The target was L-2-amino-thiazoline-4-carboxylic acid hydrolase from Myxococcota, or possibly one domain of it. The site was a helical surface where alanines, glycines and leucines lay among several arginines, and the binder was a 64-residue minibinder with three helices. All structures and outcomes here came from computation, not experiment.

Target sequence: MSGPSLPLVDDAPLRAAMRASERAGALLALQLLRRRLGALGAARVLGAVAAASLRGEPFPGRPVDARDRLTRRQAAGPVLVWRALRPRLGDAEALALTRELVLAAGVRFLAPLLARLDPAEVRDVAALRPFAGRFFNAEGTLERLEGDPPGVLFTVHRCRFVELLDAADARPLAPLFCEVDAAFFRPAYTPIRLERPSTLAAGGPICDFRFRAPGPSAE

Starting binder: MSIAEILLRELYKFYKETGDKDFLKEFVNGAKEGFDDDDEKKAFYNIFKLLLDDDFKDYLLKQR

In silico complex, binder last:
Amino acid sequence: MSGPSLPLVDDAPLRAAMRASERAGALLALQLLRRRLGALGAARVLGAVAAASLRGEPFPGRPVDARDRLTRRQAAGPVLVWRALRPRLGDAEALALTRELVLAAGVRFLAPLLARLDPAEVRDVAALRPFAGRFFNAEGTLERLEGDPPGVLFTVHRCRFVELLDAADARPLAPLFCEVDAAFFRPAYTPIRLERPSTLAAGGPICDFRFRAPGPSAE
Amino acid sequence: MSIAEILLRELYKFYKETGDKDFLKEFVNGAKEGFDDDDEKKAFYNIFKLLLDDDFKDYLLKQR
């Protein structure tokens, strides 16, 4: 699939969601680390993160476009936290704690965007376009997914999280950003269903986001 | 706003609520582990000192 990708939708809802997630992220990091490491352990890790952040983004080069800039902005904190945790806890537990942070902050990013998404919009390509375009890391296409009711397939052939984290020697973090989507699209939280058997982060050839919602079936 | 500024603001709120100076000491110890050169160390300490020396009044009140 090499057709034109959806344009980025860099709008006020996206920017507001990013700011909300960033503000919550530092508090979530403090709370999570304090619970898992104790107050003094949390303080030590956060000190290391603060020092590392003075060197700028933990990624090589400069942003090449808006998608890259936004992806760098969202991924920087998790990379810094993960790197600060590894010497203290080893790779497995550092990844586990970083996962908890990414999921908690990611839900705060996605929730306001999903609140604007009507289940009917996942049955129509044109209606879903603004929501899908806010996935700034993802270059892909939308097409109708046959069914009754129909859904939408968002096929992602390029993920900026995967490329960026690989370049920063932080590839183990890439699947965590994929898990944010899965964690939010649960039956208890939304009638919208996401099935995504393949991800680029896991080594697949694409990410195939299959969106469906129950509703007035073909009557 | 940079990650360091966000973290230092949350650190300040936590310290103001608790008075925990051992927490601040460990934060500084963690930061020392992260520096590669003396210029980064000086920059961090200057930001840190500004927050602590003026932490009760000037940062929040726009006075001084």

Each candidate added mutations to the parent, the best design up to that point, and was compared with it. Mutations always refer to the binder.

## Candidate 1: E26I/D36E/E40V/F44R

In the starting binder, Glu26 on helix 2 touched target Leu40 and formed a salt bridge with target Arg44. Asp36 in a loop and Glu40 on helix 3 both paired with target Arg55, while Phe44 rested against target Ala50 and Leu54.

This variant was predicted to bind far less tightly than the parent and was dropped. It could not be placed reliably on the target. Removing acids and adding an arginine near an arginine-rich surface may have hurt, as may losing the phenylalanine's hydrophobic contact.

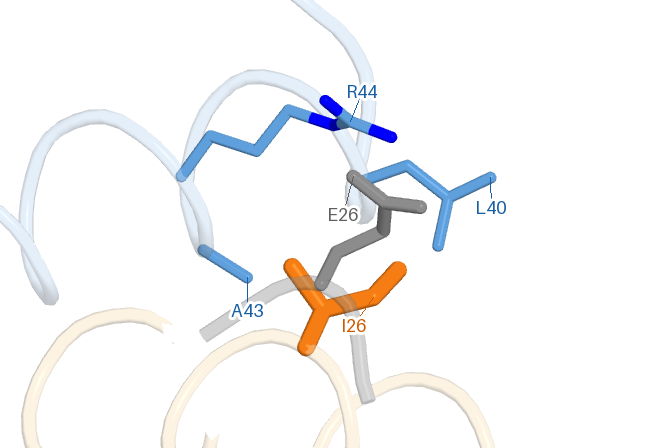
E26I beside target Leu40, Ala43 and Arg44, with the old side chain in gray, the new one in orange and the target's residues in blue. In every panel, a dashed line is a polar contact in that particular model; some don't hold up in repeat predictions, and the text doesn't count them.

## Candidate 2: D22L/E33K

Both positions lay on helix 2. Asp22 grazed target Leu40, and Glu33 made a salt bridge with target Arg44.

The pair appeared detrimental to predicted binding, so the parent stayed. No trustworthy bound structure emerged, though a lysine facing the target's arginine could plausibly have been repelled.

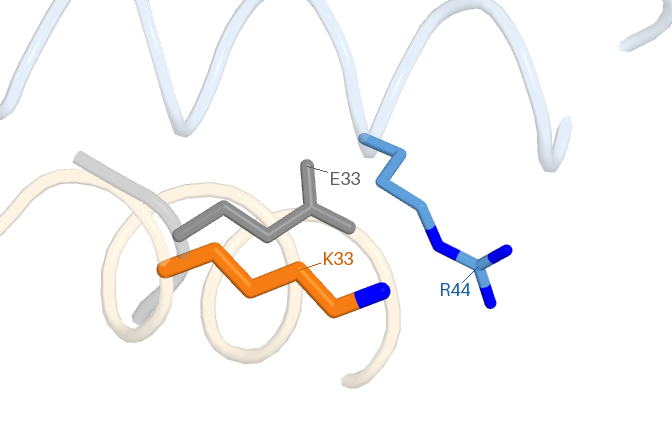
E33K beside target Arg44.

## Candidate 3: N29T/G30A

On helix 2, Asn29 only brushed target Arg44, and Gly30 sat loosely over target Arg44, Gly47 and Ala48.

With N29T/G30A introduced, the modelled complex was about as tight as before, and neither mutation was kept. Ala30 settled against target Arg44, Thr29 had no lasting contact, and the binder's Glu33 lost its salt bridge. Small gains and losses may have cancelled.

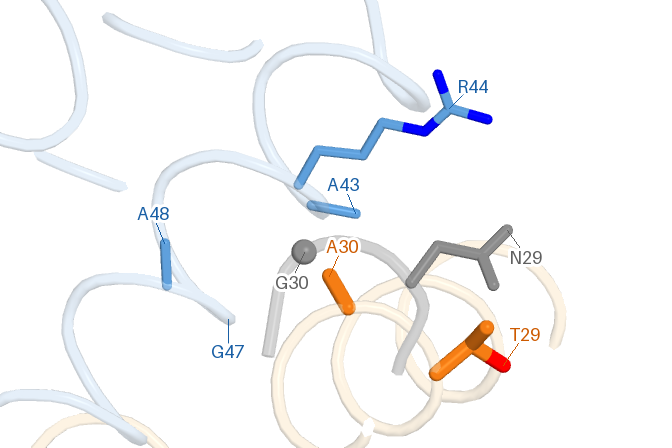
G30A and N29T near target Ala43, Arg44, Gly47 and Ala48.

## Candidate 4: E10T/F27W

Glu10 on helix 1 leaned on target Ala26. Phe27 on helix 2 covered target Leu46, Gly47 and Ala50.

Introducing E10T/F27W raised the predicted affinity, making this the new parent. Thr10 still met target Ala26, while Trp27 only skimmed target Ala43, Arg44 and Gly47, which hardly explained the gain. Elsewhere, the binder's Leu11, Asn29 and Ile47 reached target Leu46, Arg44 and Leu54, respectively, so the helices may have seated better overall.

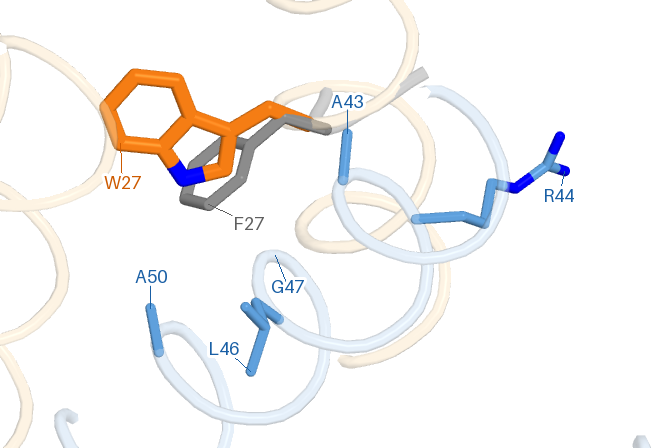
F27W among target Ala43, Arg44, Leu46, Gly47 and Ala50.

## Candidate 5: S2F/G30A/A31V

Ser2, at the start of helix 1, had no stable contact. Gly30 and Ala31 on helix 2 lightly touched the region around target Gly47 and Ala48.

My read of the prediction was a probable gain in affinity, and all three mutations were carried forward. Phe2 met target Glu22, Ala30 lay against target Arg44 and Gly47, and Val31 also covered Gly47. A glycine leaves room on a helix surface, which slightly larger nonpolar side chains could have filled. G30A had also been in the neutral candidate 3, so it may have needed its new partners. The binder's Glu33 again lost its salt bridge, suggesting that it was dispensable.

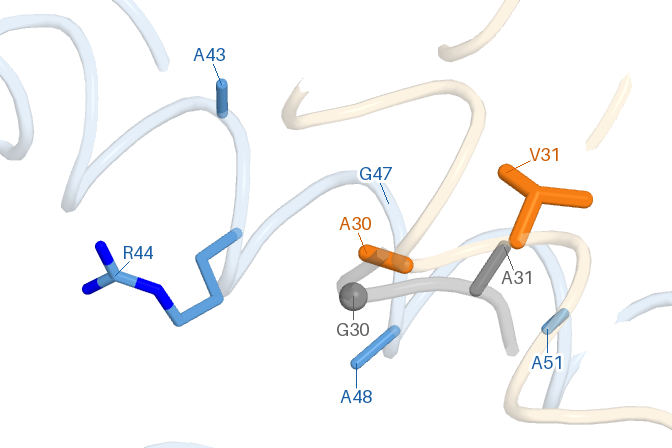
G30A and A31V over target Ala43, Arg44, Gly47, Ala48 and Ala51.

## Candidate 6: G34N/D36Q

Gly34, at the end of helix 2, hydrogen-bonded through its backbone to target Arg55. Nearby Asp36 formed a salt bridge with the same arginine.

Introduced into this binder, G34N/D36Q was a computed improvement and became the parent. Asn34 kept the backbone bond and added contact with target Ala48, while Gln36 lay against target Arg55 without a charge pair. Extra surface contact may have outweighed the lost attraction, perhaps helped by a new salt bridge between binder Asp20 and target Arg34.

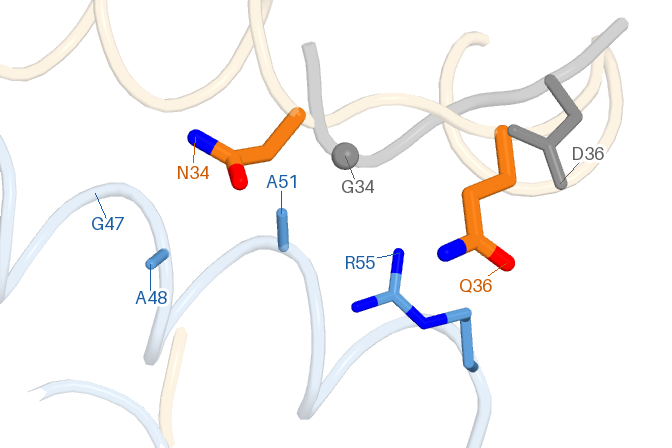
G34N and D36Q near target Gly47, Ala48, Ala51 and Arg55.

## Candidate 7: A4G/F23Y/A30M

Ala4 on helix 1 nestled against target Ala50 and Leu54, with a backbone hydrogen bond to target Ser53. On helix 2, Phe23 was surrounded by target Leu30, Arg34, Ala39, Ala42 and Ala43, and Ala30 touched target Arg44.

The variant was predicted to bind much less tightly and was discarded, with no dependable model of the complex. Any of the changes could have been responsible: glycine destabilizes helices, tyrosine brought a hydroxyl to a largely nonpolar pocket, and methionine may have been too long for the gap.

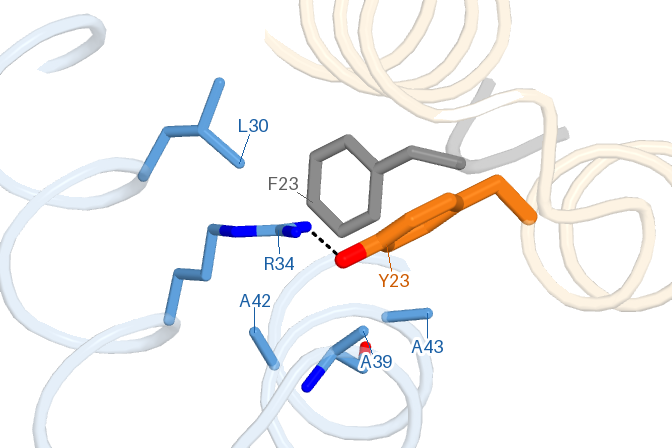
F23Y among target Leu30, Arg34, Ala39, Ala42 and Ala43.

## Candidate 8: I3A/A4E/E40D

Ile3 on helix 1 contacted target Ser53 and Ala76, next to Ala4 on target Ala50 and Leu54. Glu40 touched target Leu54 and paired with target Arg55.

The set appeared strongly detrimental to modelled binding and was not kept. Ala3 lost its hold, and Glu4 touched target Ser53 and Leu54 but gave up Ala50 and the backbone bond. Asp40 retained the salt bridge but no longer reached target Leu54. Lost hydrophobic contact and a charge in a snug spot were likely causes.

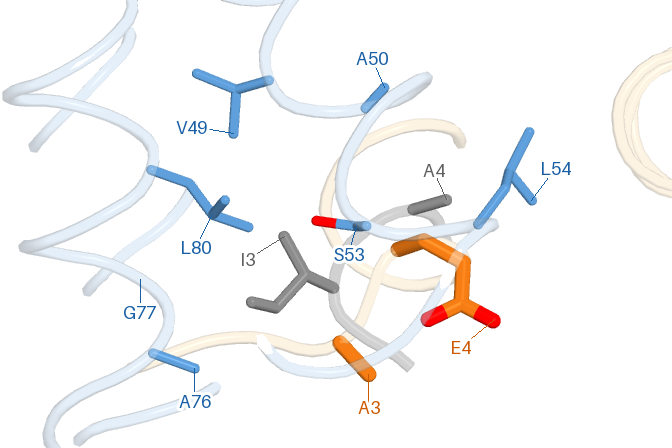
A4E and I3A near target Val49, Ala50, Ser53, Leu54, Ala76 and Leu80.

## Candidate 9: M1I/L11M

The binder's N-terminal Met1 shared a backbone-to-backbone hydrogen bond with target Ser53. Leu11 on helix 1 touched target Leu30.

When M1I/L11M was introduced, the predicted complex was essentially no tighter or weaker, and the parent remained. Both positions held their contacts, with Ile1 adding target Leu54 and Met11 adding target Leu46. These hydrophobic swaps seemed tolerated, but more contacts brought no clear benefit.

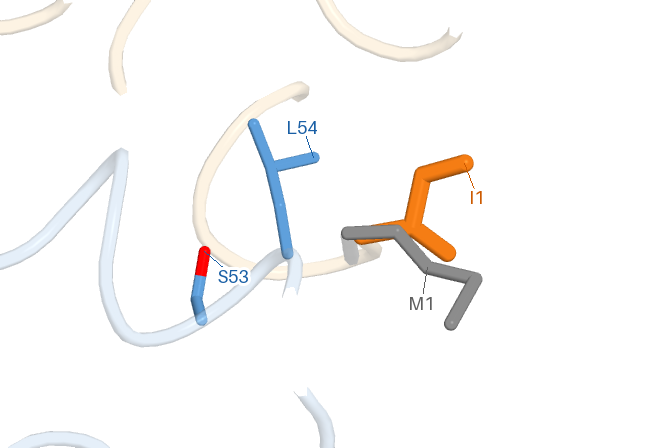
M1I beside target Ser53 and Leu54.

## Candidate 10: A4T/F44M

Ala4 sat against target Ala50 and Leu54, and Phe44 on helix 3 also touched that leucine.

Introducing A4T/F44M lowered the computed affinity, and the pair was set aside. Thr4 kept those neighbours and hydrogen-bonded to their backbone, while Met44 still met target Leu54. However, binder Gln36 and Glu40 no longer lay closely against target Arg55. The branched threonine or the missing ring may have shifted the fit.

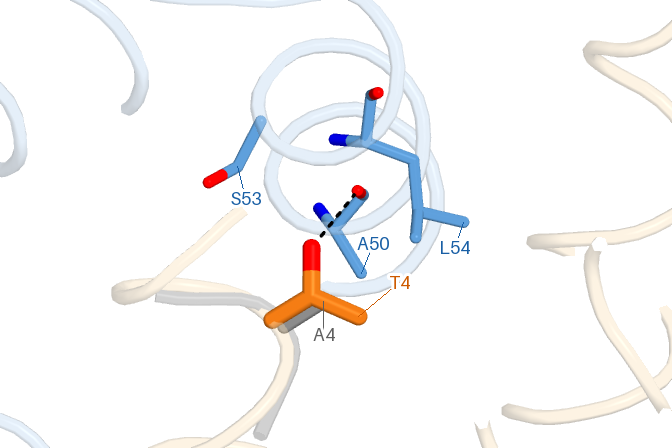
A4T beside target Ala50, Ser53 and Leu54.

## Candidate 11: W27I/N34L

By now, Trp27 lay over target Leu46 and Ala50 and hydrogen-bonded to the Leu46 backbone. Asn34 touched target Ala48 and bonded through its backbone to target Arg55.

I read this prediction as a probable large loss in affinity, and the parent stood. The binding position was too uncertain to inspect. Isoleucine lacked both the broad ring and its hydrogen-bond donor, while leucine may have suited the helix end less well than glycine or asparagine.

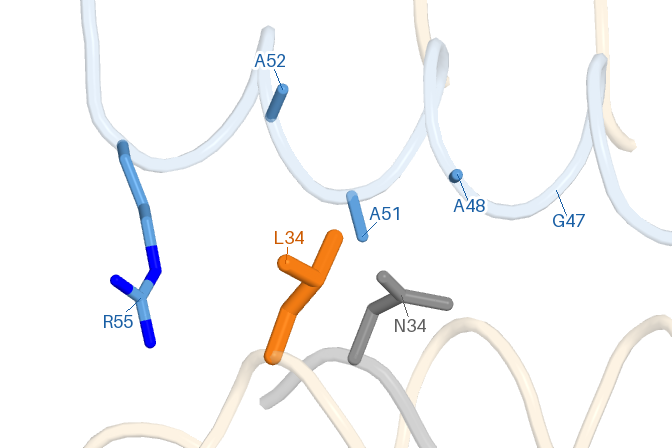
N34L near target Gly47, Ala48, Ala51, Ala52 and Arg55.

## Candidate 12: L7N/E33Q

Leu7 on helix 1 rested on target Val49 and Ala50. Glu33 no longer had a consistent partner.

In this binder, L7N/E33Q was a major predicted setback and went no further. Asn7 only grazed target Ala26, Leu46, Val49 and Ala50, and binder Ala4 lost target Ala50. Since Gln33 also stayed clear of the target, the likelier cause was a shorter, polar side chain in a hydrophobic patch.

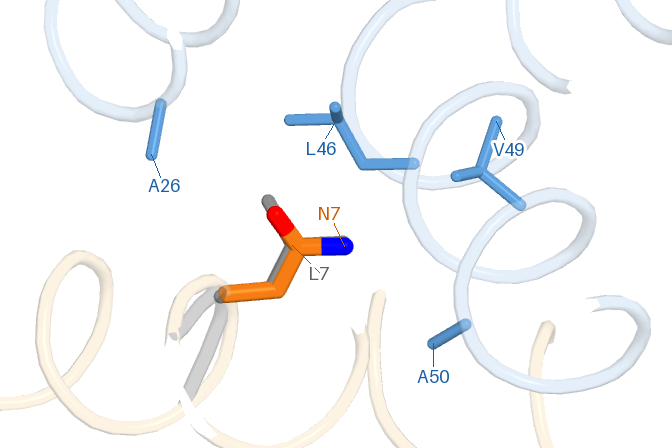
L7N among target Ala26, Leu46, Val49 and Ala50.

## Candidate 13: I6L/E40Q/F48L/L50G

Ile6 on helix 1 brushed target Glu22 and Ala26. On helix 3, Glu40 touched target Leu54 and paired with target Arg55, while Phe48 and Leu50 made no regular contact.

This variant was predicted to bind more tightly and replaced the parent. Leu6 fitted against target Glu22, Arg23 and Ala26. Gln40 stayed on target Leu54 and Arg55, trading the salt bridge for a hydrogen bond to the target's Ala51 backbone. Either could have helped, despite the loss of binder Asp20's salt bridge and Asn34's backbone bond. Leu48 and Gly50 remained off the interface, their contribution unknown.

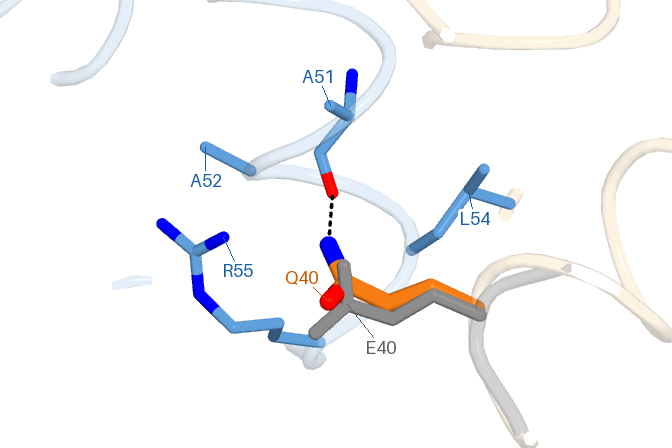
E40Q beside target Ala51, Ala52, Leu54 and Arg55.

## Candidate 14: L7W/F23H

Leu7 covered target Val49 and Ala50, and Phe23 filled the pocket between target Leu30, Arg34, Ala39, Ala42 and Ala43.

The pair appeared highly detrimental to predicted binding and was rejected. Trp7 moved over to target Ala26, Ala29 and Leu46, while His23 kept only target Ala39. Tryptophan was probably too bulky for leucine's place, and histidine too small and polar for phenylalanine's.

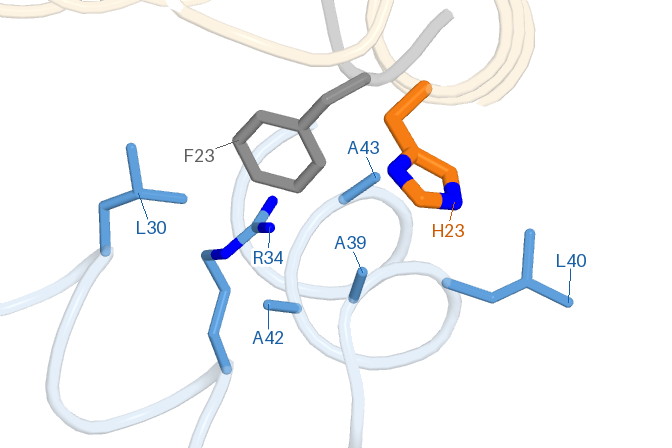
F23H among target Leu30, Arg34, Ala39, Leu40, Ala42 and Ala43.

## Candidate 15: A4Q/D20R/I47L

Ala4 remained against target Ala50 and Leu54. Asp20 in a loop lightly touched target Arg34, and Ile47 on helix 3 skimmed target Leu54.

With these mutations, the modelled complex was weaker, and the parent was retained. Gln4 contacted target Ala50, Ser53 and Leu54 and hydrogen-bonded to Ser53, but Arg20 and Leu47 had no lasting contacts. Crowding at binder position 4 or repulsion from target Arg34 may have contributed.

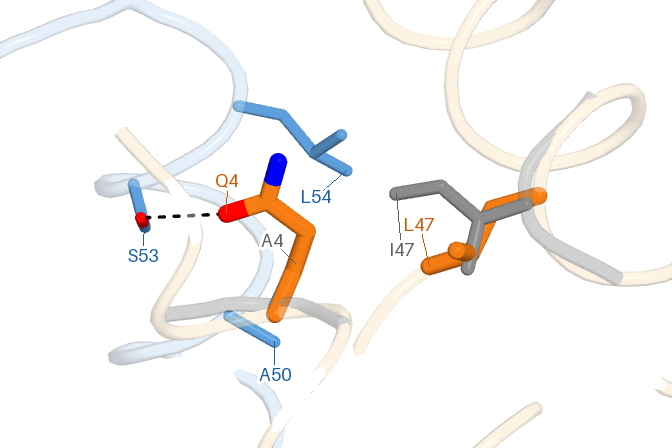
A4Q and I47L near target Ala50, Ser53 and Leu54.

## What the target wanted

The best design was candidate 13, which combined the mutations of candidates 4, 5, 6 and 13. It was predicted to bind far better than the start, with a confidently modelled interface.

Final binder: MFIAELLLRTLYKFYKETGDKDFLKEWVNAVKENFQDDDQKKAFYNILKGLLDDDFKDYLLKQR

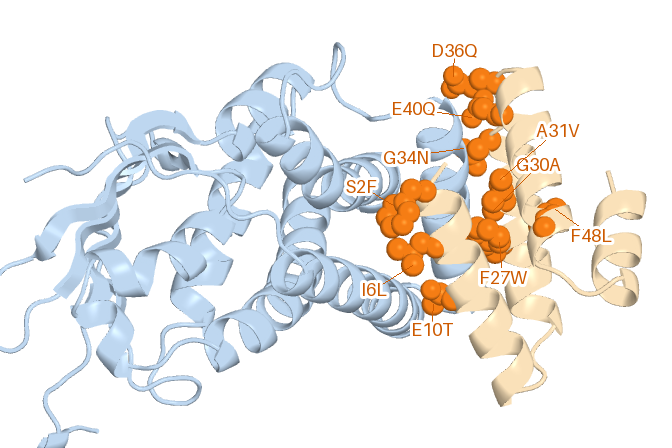
The final complex, with the target in pale blue, the binder in pale orange and side chains that differ from the start as orange spheres.

Because mutations came in groups, each position's preference was an inference. On binder helix 1, the predictions favored medium-sized hydrophobic side chains at Ile3, Leu6 and Leu7, with a small Ala4 against target Ala50 and Leu54. Phe2, Thr10, Leu11 and Phe14 extended the contact along the target from Glu22 to Arg34.

On helix 2, they favored aromatic anchors: Phe23 in the pocket by target Leu30, and Trp27 over target Leu46, Gly47 and Ala50. Compact Ala30 and Val31 lay alongside. Around target Ala48 and Arg55, the neutral amides Asn34, Gln36 and Gln40 served well, with binder Phe44 covering target Leu54. Despite the target's arginines, the final interface had no consistent salt bridge.

The predictions argued against replacing binder Ala4, putting polar or oversized side chains at positions 7 and 23, giving up the ring at 27, or adding positive charge near the target's arginines.